The target is the cyclic di-GMP phosphodiesterase response regulator RpfG from Eubacteriales, or possibly one domain of it. The site considered here spans several helices and adjoining loop and strand segments, with both nonpolar and charged side chains.

Target sequence: MANTQKHLISFNLEKEIEHGIQVSNLAFRVGKQMGLSGEICHELAVAGVLHDIGKLRLYSYIAGEENPMVVEEMRYVRRHPELGYESLKDRGYSAFVLESIYYHHENYDGSGYPENLAGEKIPLGARILRICDVYAALTSKRAYRDAFSGETAVKMVIDEVKNFDMQVFLAFQRAIHEEDEL

Starting sequence of the binder, a three-helix minibinder of 69 residues: NITPKEKRKHELELFRKLEKKQEKFLKENPIDEVVDAYESGQADEFMKRLKKELDELIDLIDDYLEKVQ

Computed backbone of the complex, before any changes:
Amino acid sequence: MANTQKHLISFNLEKEIEHGIQVSNLAFRVGKQMGLSGEICHELAVAGVLHDIGKLRLYSYIAGEENPMVVEEMRYVRRHPELGYESLKDRGYSAFVLESIYYHHENYDGSGYPENLAGEKIPLGARILRICDVYAALTSKRAYRDAFSGETAVKMVIDEVKNFDMQVFLAFQRAIHEEDEL
Amino acid sequence: NITPKEKRKHELELFRKLEKKQEKFLKENPIDEVVDAYESGQADEFMKRLKKELDELIDLIDDYLEKVQ
Repeated sequence: MANTQKHLISFNLEKEIEHGIQVSNLAFRVGKQMGLSGEICHELAVAGVLHDIGKLRLYSYIAGEENPMVVEEMRYVRRHPELGYESLKDRGYSAFVLESIYYHHENYDGSGYPENLAGEKIPLGARILRICDVYAALTSKRAYRDAFSGETAVKMVIDEVKNFDMQVFLAFQRAIHEEDEL
Repeated sequence: NITPKEKRKHELELFRKLEKKQEKFLKENPIDEVVDAYESGQADEFMKRLKKELDELIDLIDDYLEKVQ
């Protein structure tokens, strides 16, 4: 109890994989709503489960002092798409899966990372993962806040519409509407 | 093809395996030993163990994905 500064910045592995499964399920259904082939929808599901795997490399970082280099920690977090790619590149995944993961933080308006790609230069799988990732995060309970309702999360996505491909957003809306009817 | 009920069963099996692996990894890598290694610039061995752990986690995820395709 006396040493909160020695808490391991540990893997919350279940939460990260649970999030990945949520993104996987959404991305699969978005792909279906867009009329993509079953093979591509499967590839989206694979990319969804694995999209944040690079964060596990970041969690190897143990800080005896919680914030020795906050700026460097922020830079390091932005590396997780690249670290995910590096962790997966020699394991036989398709270029579609690898590119979807590498670019999944690119924003449609070019404001994202790691390469500031804009528009359709961003691989389709990455564009799909981006909105699914944001929505899954907003609708998940966090240590600091309750989950937002699906309706509120959609409004928040709309407030940032410049980050997203509009055709993907419309398919995403159909996918979450389909879930509500279940 | 797999039913939603079967898919959920595989998800829960994956979660159980992940939870058990994480519990074992943390027990085998005590926090003060890892912190000491990091602060002394001797983190290479821990990084190797972490990479192996990551590969094994990805193997579990691959097994899950093959079952639910």

All structures and changes in binding described here come from computation, not measurement. Each design is built from and compared with the parent, the best sequence up to that point. Target residues are identified as such, and all others belong to the binder.

## Design 1

The variant assessed here has lysine in place of Glu19, glutamate in place of Gln22 and phenylalanine in place of Tyr64, and its predicted binding is weaker than that of the starting sequence. The first two mutations lie in helix 1 and the third in helix 3. Neither binder can be placed reliably on the target, so contacts offer no explanation.

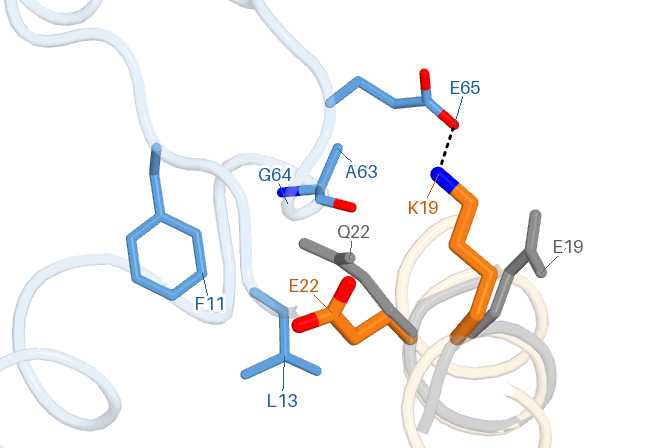
Glutamate in place of Gln22 and lysine in place of Glu19, with the old binder laid onto the new pose, old side chains gray, new ones orange and target residues, including Phe11 and Leu13, blue. Throughout, dashed lines are the polar contacts of just the one model drawn; the text follows the consensus of the predictions, so the two can differ.

## Design 2

With leucine in place of Phe15, arginine in place of Glu19 and threonine in place of Leu54, predicted binding improves greatly over the parent. The binder now adopts a well-defined position. In helix 1, Leu15 lies against target Glu14, Ile17 and Glu18, while Arg19 meets target Glu14. In helix 3, Thr54 rests on target Leu56 and Arg57. Reversing the charge beside a target glutamate may relieve repulsion, although lysine at position 19 does not rescue design 1. No single mutation can be credited, and all three are carried forward.

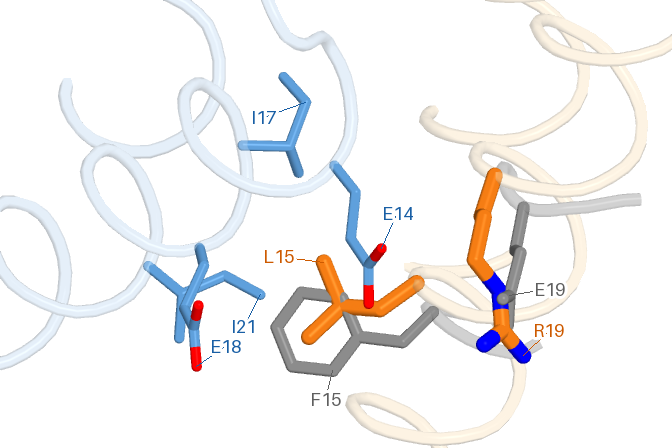
Leucine in place of Phe15 and arginine in place of Glu19, beside target Glu14, Ile17, Glu18 and Ile21.

## Design 3

All told, the variant with isoleucine in place of Asp32, valine in place of Leu50 and glutamate in place of Tyr64 is predicted to bind far more weakly. Its placement becomes uncertain. In the parent, Asp32 in helix 2 has no consistent partner, while in helix 3 Leu50 lies against target Arg57 and Tyr59 and Tyr64 grazes target Ile21 and Val49. Valine's shorter reach or a new charge near nonpolar residues could be responsible.

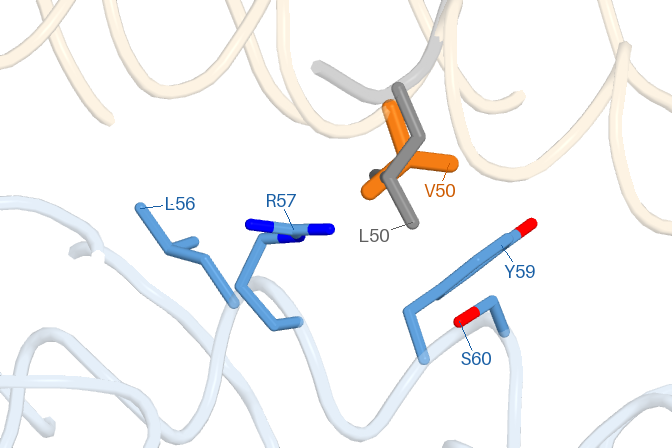
Valine in place of Leu50, laid onto the parent's pose near target Leu56, Arg57 and Tyr59.

## Design 4

In terms of predicted binding, phenylalanine in place of Leu18, tryptophan in place of Thr54 and leucine in place of Ile61 are together a large step backward. Phe18 keeps target Ile17 but loses target Leu13. Trp54 gains a hydrogen bond to the backbone of target Leu56 but leaves target Arg57, and position 61 retains its partners. The binder shifts, and Ile58 parts from target Leu88, suggesting that the added aromatic bulk does not fit.

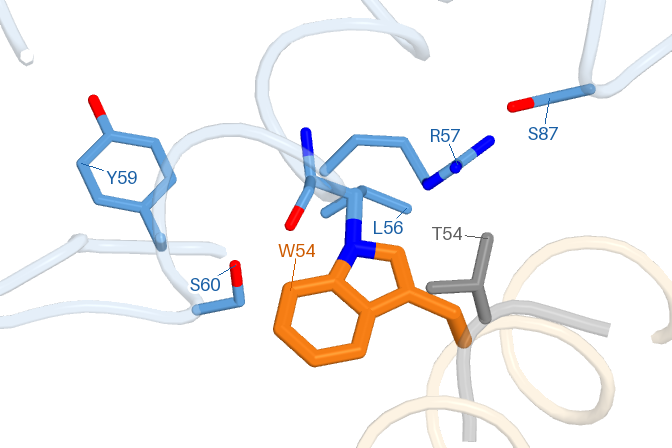
Tryptophan in place of Thr54, near target Leu56, Arg57 and Tyr59.

## Design 5

This variant carries histidine in place of Arg19, glycine in place of Ile31 and glutamate in place of Asp59, and its modelled binding is weaker than the parent's. His19 hydrogen-bonds to target Glu14, and Val35 gains contact with target Lys6. However, Gly31 in helix 2 has no side chain to reach target Leu8, and the salt bridge from position 59 to target Arg91 fades to a marginal contact. These losses plausibly outweigh the gains.

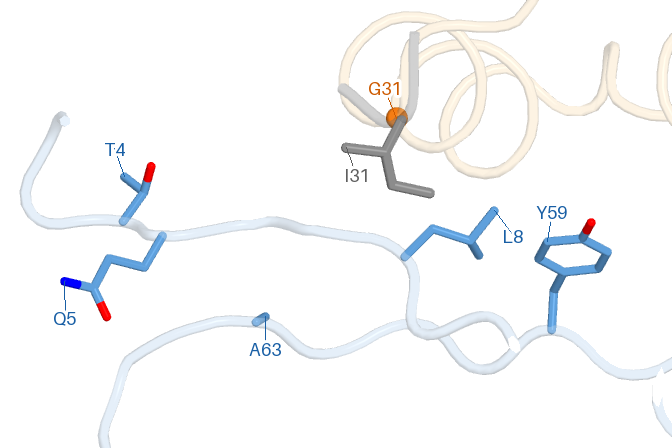
Glycine in place of Ile31, near target Gln5, Leu8 and Tyr59.

## Design 6

With valine in place of Ile58, computed binding deteriorates. This helix 3 residue still meets target Ile53, Leu88 and Arg91, but no longer reaches target Ser87. Valine is just one carbon smaller and nothing else is mutated, which suggests that filling this largely nonpolar space matters.

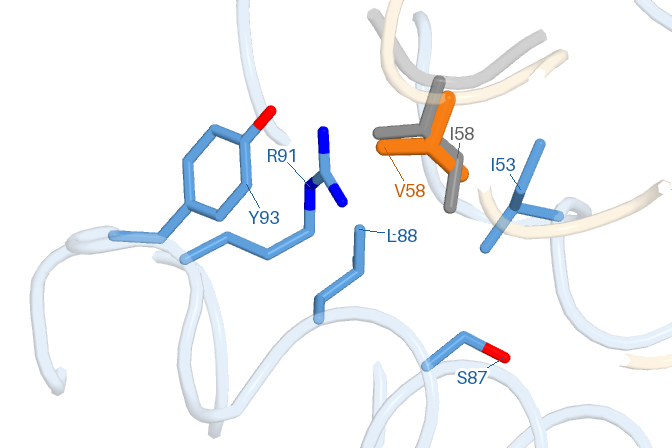
Valine in place of Ile58, among target Ile53, Ser87, Leu88 and Arg91.

## Design 7

Overall, the variant with glutamate in place of Met47 is expected to bind more strongly. The methionine, in helix 3, makes no lasting contact with the target, whereas glutamate forms a salt bridge with target Arg57. That charge pair is the likely source of the gain, and this design becomes the parent.

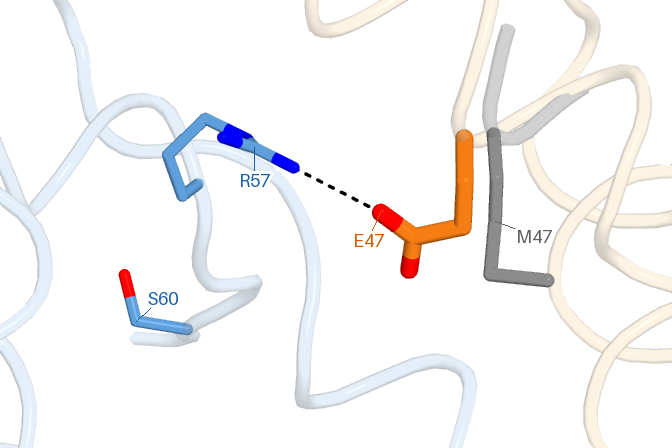
Glutamate in place of Met47, beside target Arg57 and Ser60.

## Design 8

For predicted binding, tryptophan in place of Leu18, glycine in place of Glu39 and tyrosine in place of Thr54 amount to a major setback. No dependable arrangement of the complex emerges. In the parent, Leu18 and Thr54 sit directly against the target, while Glu39 has no steady partner. As in design 4, large rings at positions 18 and 54 may crowd the interface, and glycine may also destabilize helix 2.

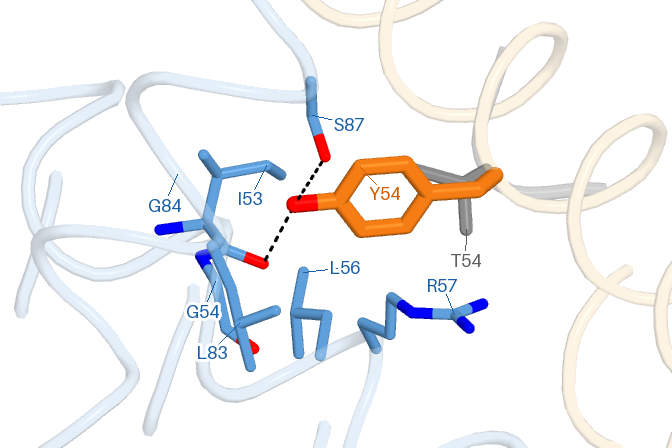
Tyrosine in place of Thr54, near target Ile53, Leu56, Arg57 and Ser87.

## Design 9

The variant examined here has glutamate in place of Leu26, alanine in place of Ile31 and threonine in place of Leu57, and its predicted binding is stronger than the parent's. Position 26 only brushes target Ser10 either way. Ile31, which in this parent merely grazes target Lys6, gives way to an alanine seated on target Leu8, and Glu39 gains contact with target Tyr61. Thr57 keeps leucine's partners, target Leu13 and Leu56. Smaller side chains may let the helices settle more closely, though their effects cannot be separated. All three mutations are retained.

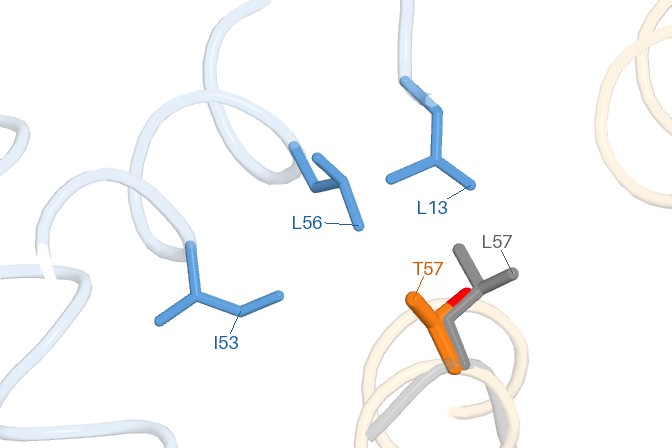
Threonine in place of Leu57, beside target Leu13, Ile53 and Leu56.

## Design 10

With phenylalanine in place of both Leu14 and Val35, and leucine in place of Ile61, modelled binding declines. Position 14 still skims target Ile17, and position 61 still meets target Ile17 and Leu50. Phe35, however, loses target Leu8. Although Thr54 gains target Leu56, Glu39 separates from target Tyr61 and Leu65 from target Val46, so the altered shapes may disturb neighbouring packing.

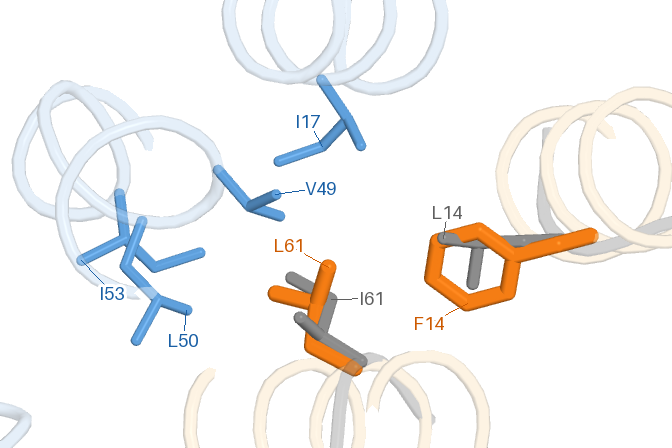
Leucine in place of Ile61 and phenylalanine in place of Leu14, near target Ile17, Val49 and Leu50.

## Design 11

On balance, the variant with histidine in place of Leu15, methionine in place of Val35 and leucine in place of Phe46 is predicted to bind more weakly. His15 loses target Ile17, Met35 loses target Lys6 and Tyr61, and Leu46 loses target Tyr59. Ala31 and Glu39 also give up contacts. New packing by Val34, Lys51 and Thr54 apparently fails to compensate.

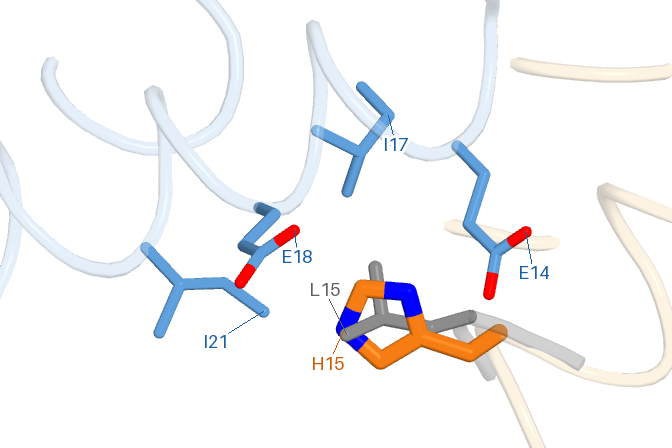
Histidine in place of Leu15, beside target Glu14, Ile17 and Glu18.

## Design 12

In terms of computed binding, isoleucine in place of Phe46, valine in place of Asp59 and glutamine in place of Ile61 are a step back from the parent. All lie in helix 3. Ile46 loses target Tyr59, and the salt bridges to target Arg91 from both position 59 and Asp62 disappear. Gln61 hydrogen-bonds to the backbone of target Val49 but leaves target Ile17. Lost charge pairs and an amide in nonpolar surroundings are both plausible costs.

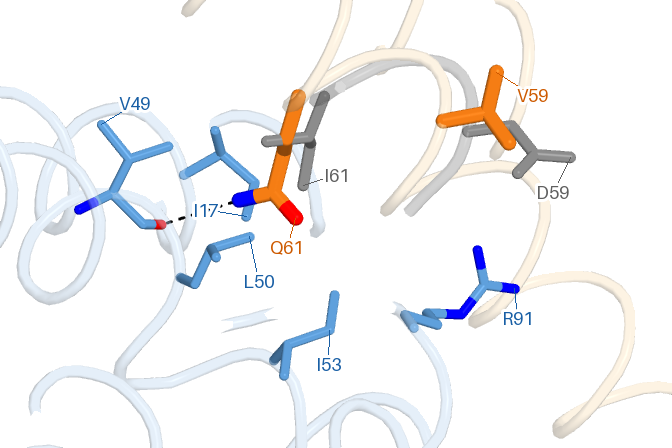
Glutamine in place of Ile61 and valine in place of Asp59, with target Ile17, Val49, Leu50 and Arg91.

## Design 13

Here the variant has asparagine in place of Arg19, leucine in place of Thr57 and tyrosine in place of Asp59, and its expected binding is far weaker than the parent's. Asn19 touches target Glu14 but cannot keep the salt bridge, and Tyr59 abandons the one with target Arg91. Position 57 has the same partners as before, so the removal of charge pairs on both helices 1 and 3 seems the likelier cause.

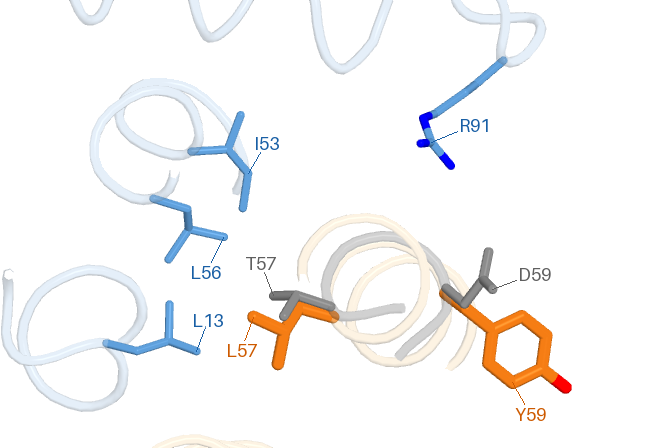
Leucine in place of Thr57 and tyrosine in place of Asp59, with target Leu13, Leu56 and Arg91.

## Design 14

With proline in place of Ala31, predicted binding holds roughly steady. Proline rests on target Leu8 as alanine does, and Thr54 picks up target Leu56. A compact nonpolar side chain appears sufficient at this point in helix 2. The parent keeps alanine.

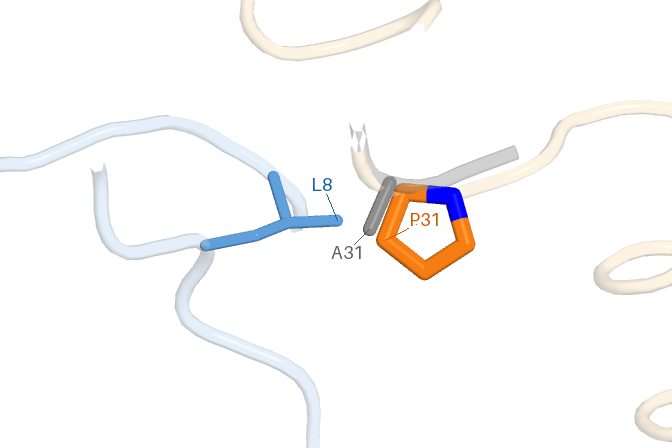
Proline in place of Ala31, beside target Leu8.

## Design 15

All told, the variant with phenylalanine in place of both Leu15 and Gln22, and histidine in place of Tyr64, is modelled to bind much more weakly. Phe15 adds contact with target Ile21, but His64 loses tyrosine's faint touch on that residue, and Ile61 leaves target Ile17. Gln22 hydrogen-bonds to the backbone of target Phe11 and Leu13, which a phenyl ring cannot do. Losing these bonds may explain much of the decline.

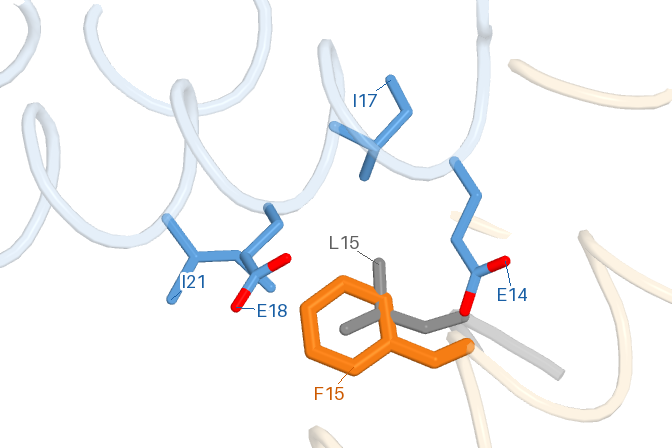
Phenylalanine in place of Leu15, beside target Glu14, Ile17, Glu18 and Ile21.

## Design 16

For predicted binding, leucine in place of Glu11, tyrosine in place of Arg19 and threonine in place of Gln69 represent a loss relative to the parent. Leu11 preserves the contact with target Ile21, but Tyr19 only grazes target Glu14, with no salt bridge. At the chain's end, Thr69 touches target His42 without glutamine's hydrogen bond, and Lys7 loses its bond to target Asn25. The missing polar interactions probably account for the result.

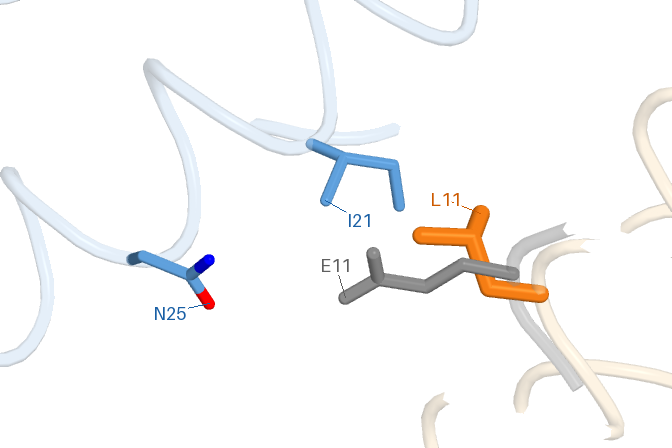
Leucine in place of Glu11, near target Ile21 and Asn25.

## The preferred sequence and its interface

Design 9 ranks best, with far stronger predicted binding than the starting sequence. It combines the mutations of designs 2, 7 and 9.

Its sequence: NITPKEKRKHELELLRKLRKKQEKFEKENPADEVVDAYESGQADEFEKRLKKETDETIDLIDDYLEKVQ

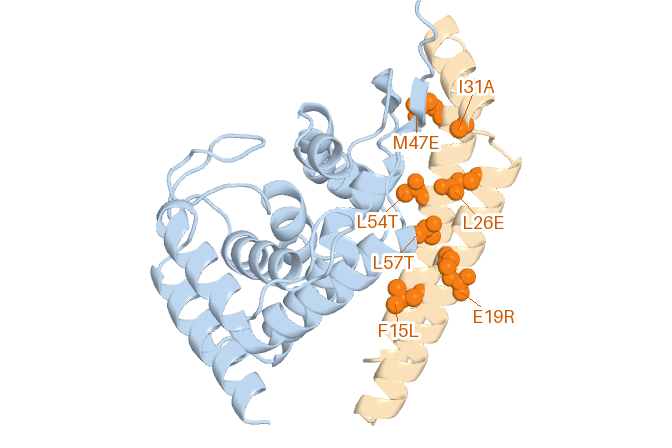
The whole final complex, with the target pale blue, the binder pale orange and side chains that differ from the start as orange spheres.

The predictions favor a closely fitted aliphatic centre: Leu15 and Leu18 around target Ile17, Ile58 against target Ile53 and Leu88, Ile61 on target Ile17 and Leu50, and Leu65 on target Val46 and Val49. Compact residues appear to suit positions 31, 35, 54 and 57, while Phe46 and Leu50 cover target Tyr59.

Around this centre they favor complementary charges, with Arg19 facing target Glu14, Glu39 facing target Lys6, Glu47 facing target Arg57, and Asp55, Asp59 and Asp62 around target Arg91. Lys7, Gln22 and Gln69 supply hydrogen bonds.

The predictions disfavor aromatic bulk at positions 15, 18 and 54, a shorter side chain at 58, glycine at 31, and loss of the polar contacts at 19, 22 and 59. Only positions 31, 47 and 58 are tested by single mutations, so most of these preferences are inferred from combinations.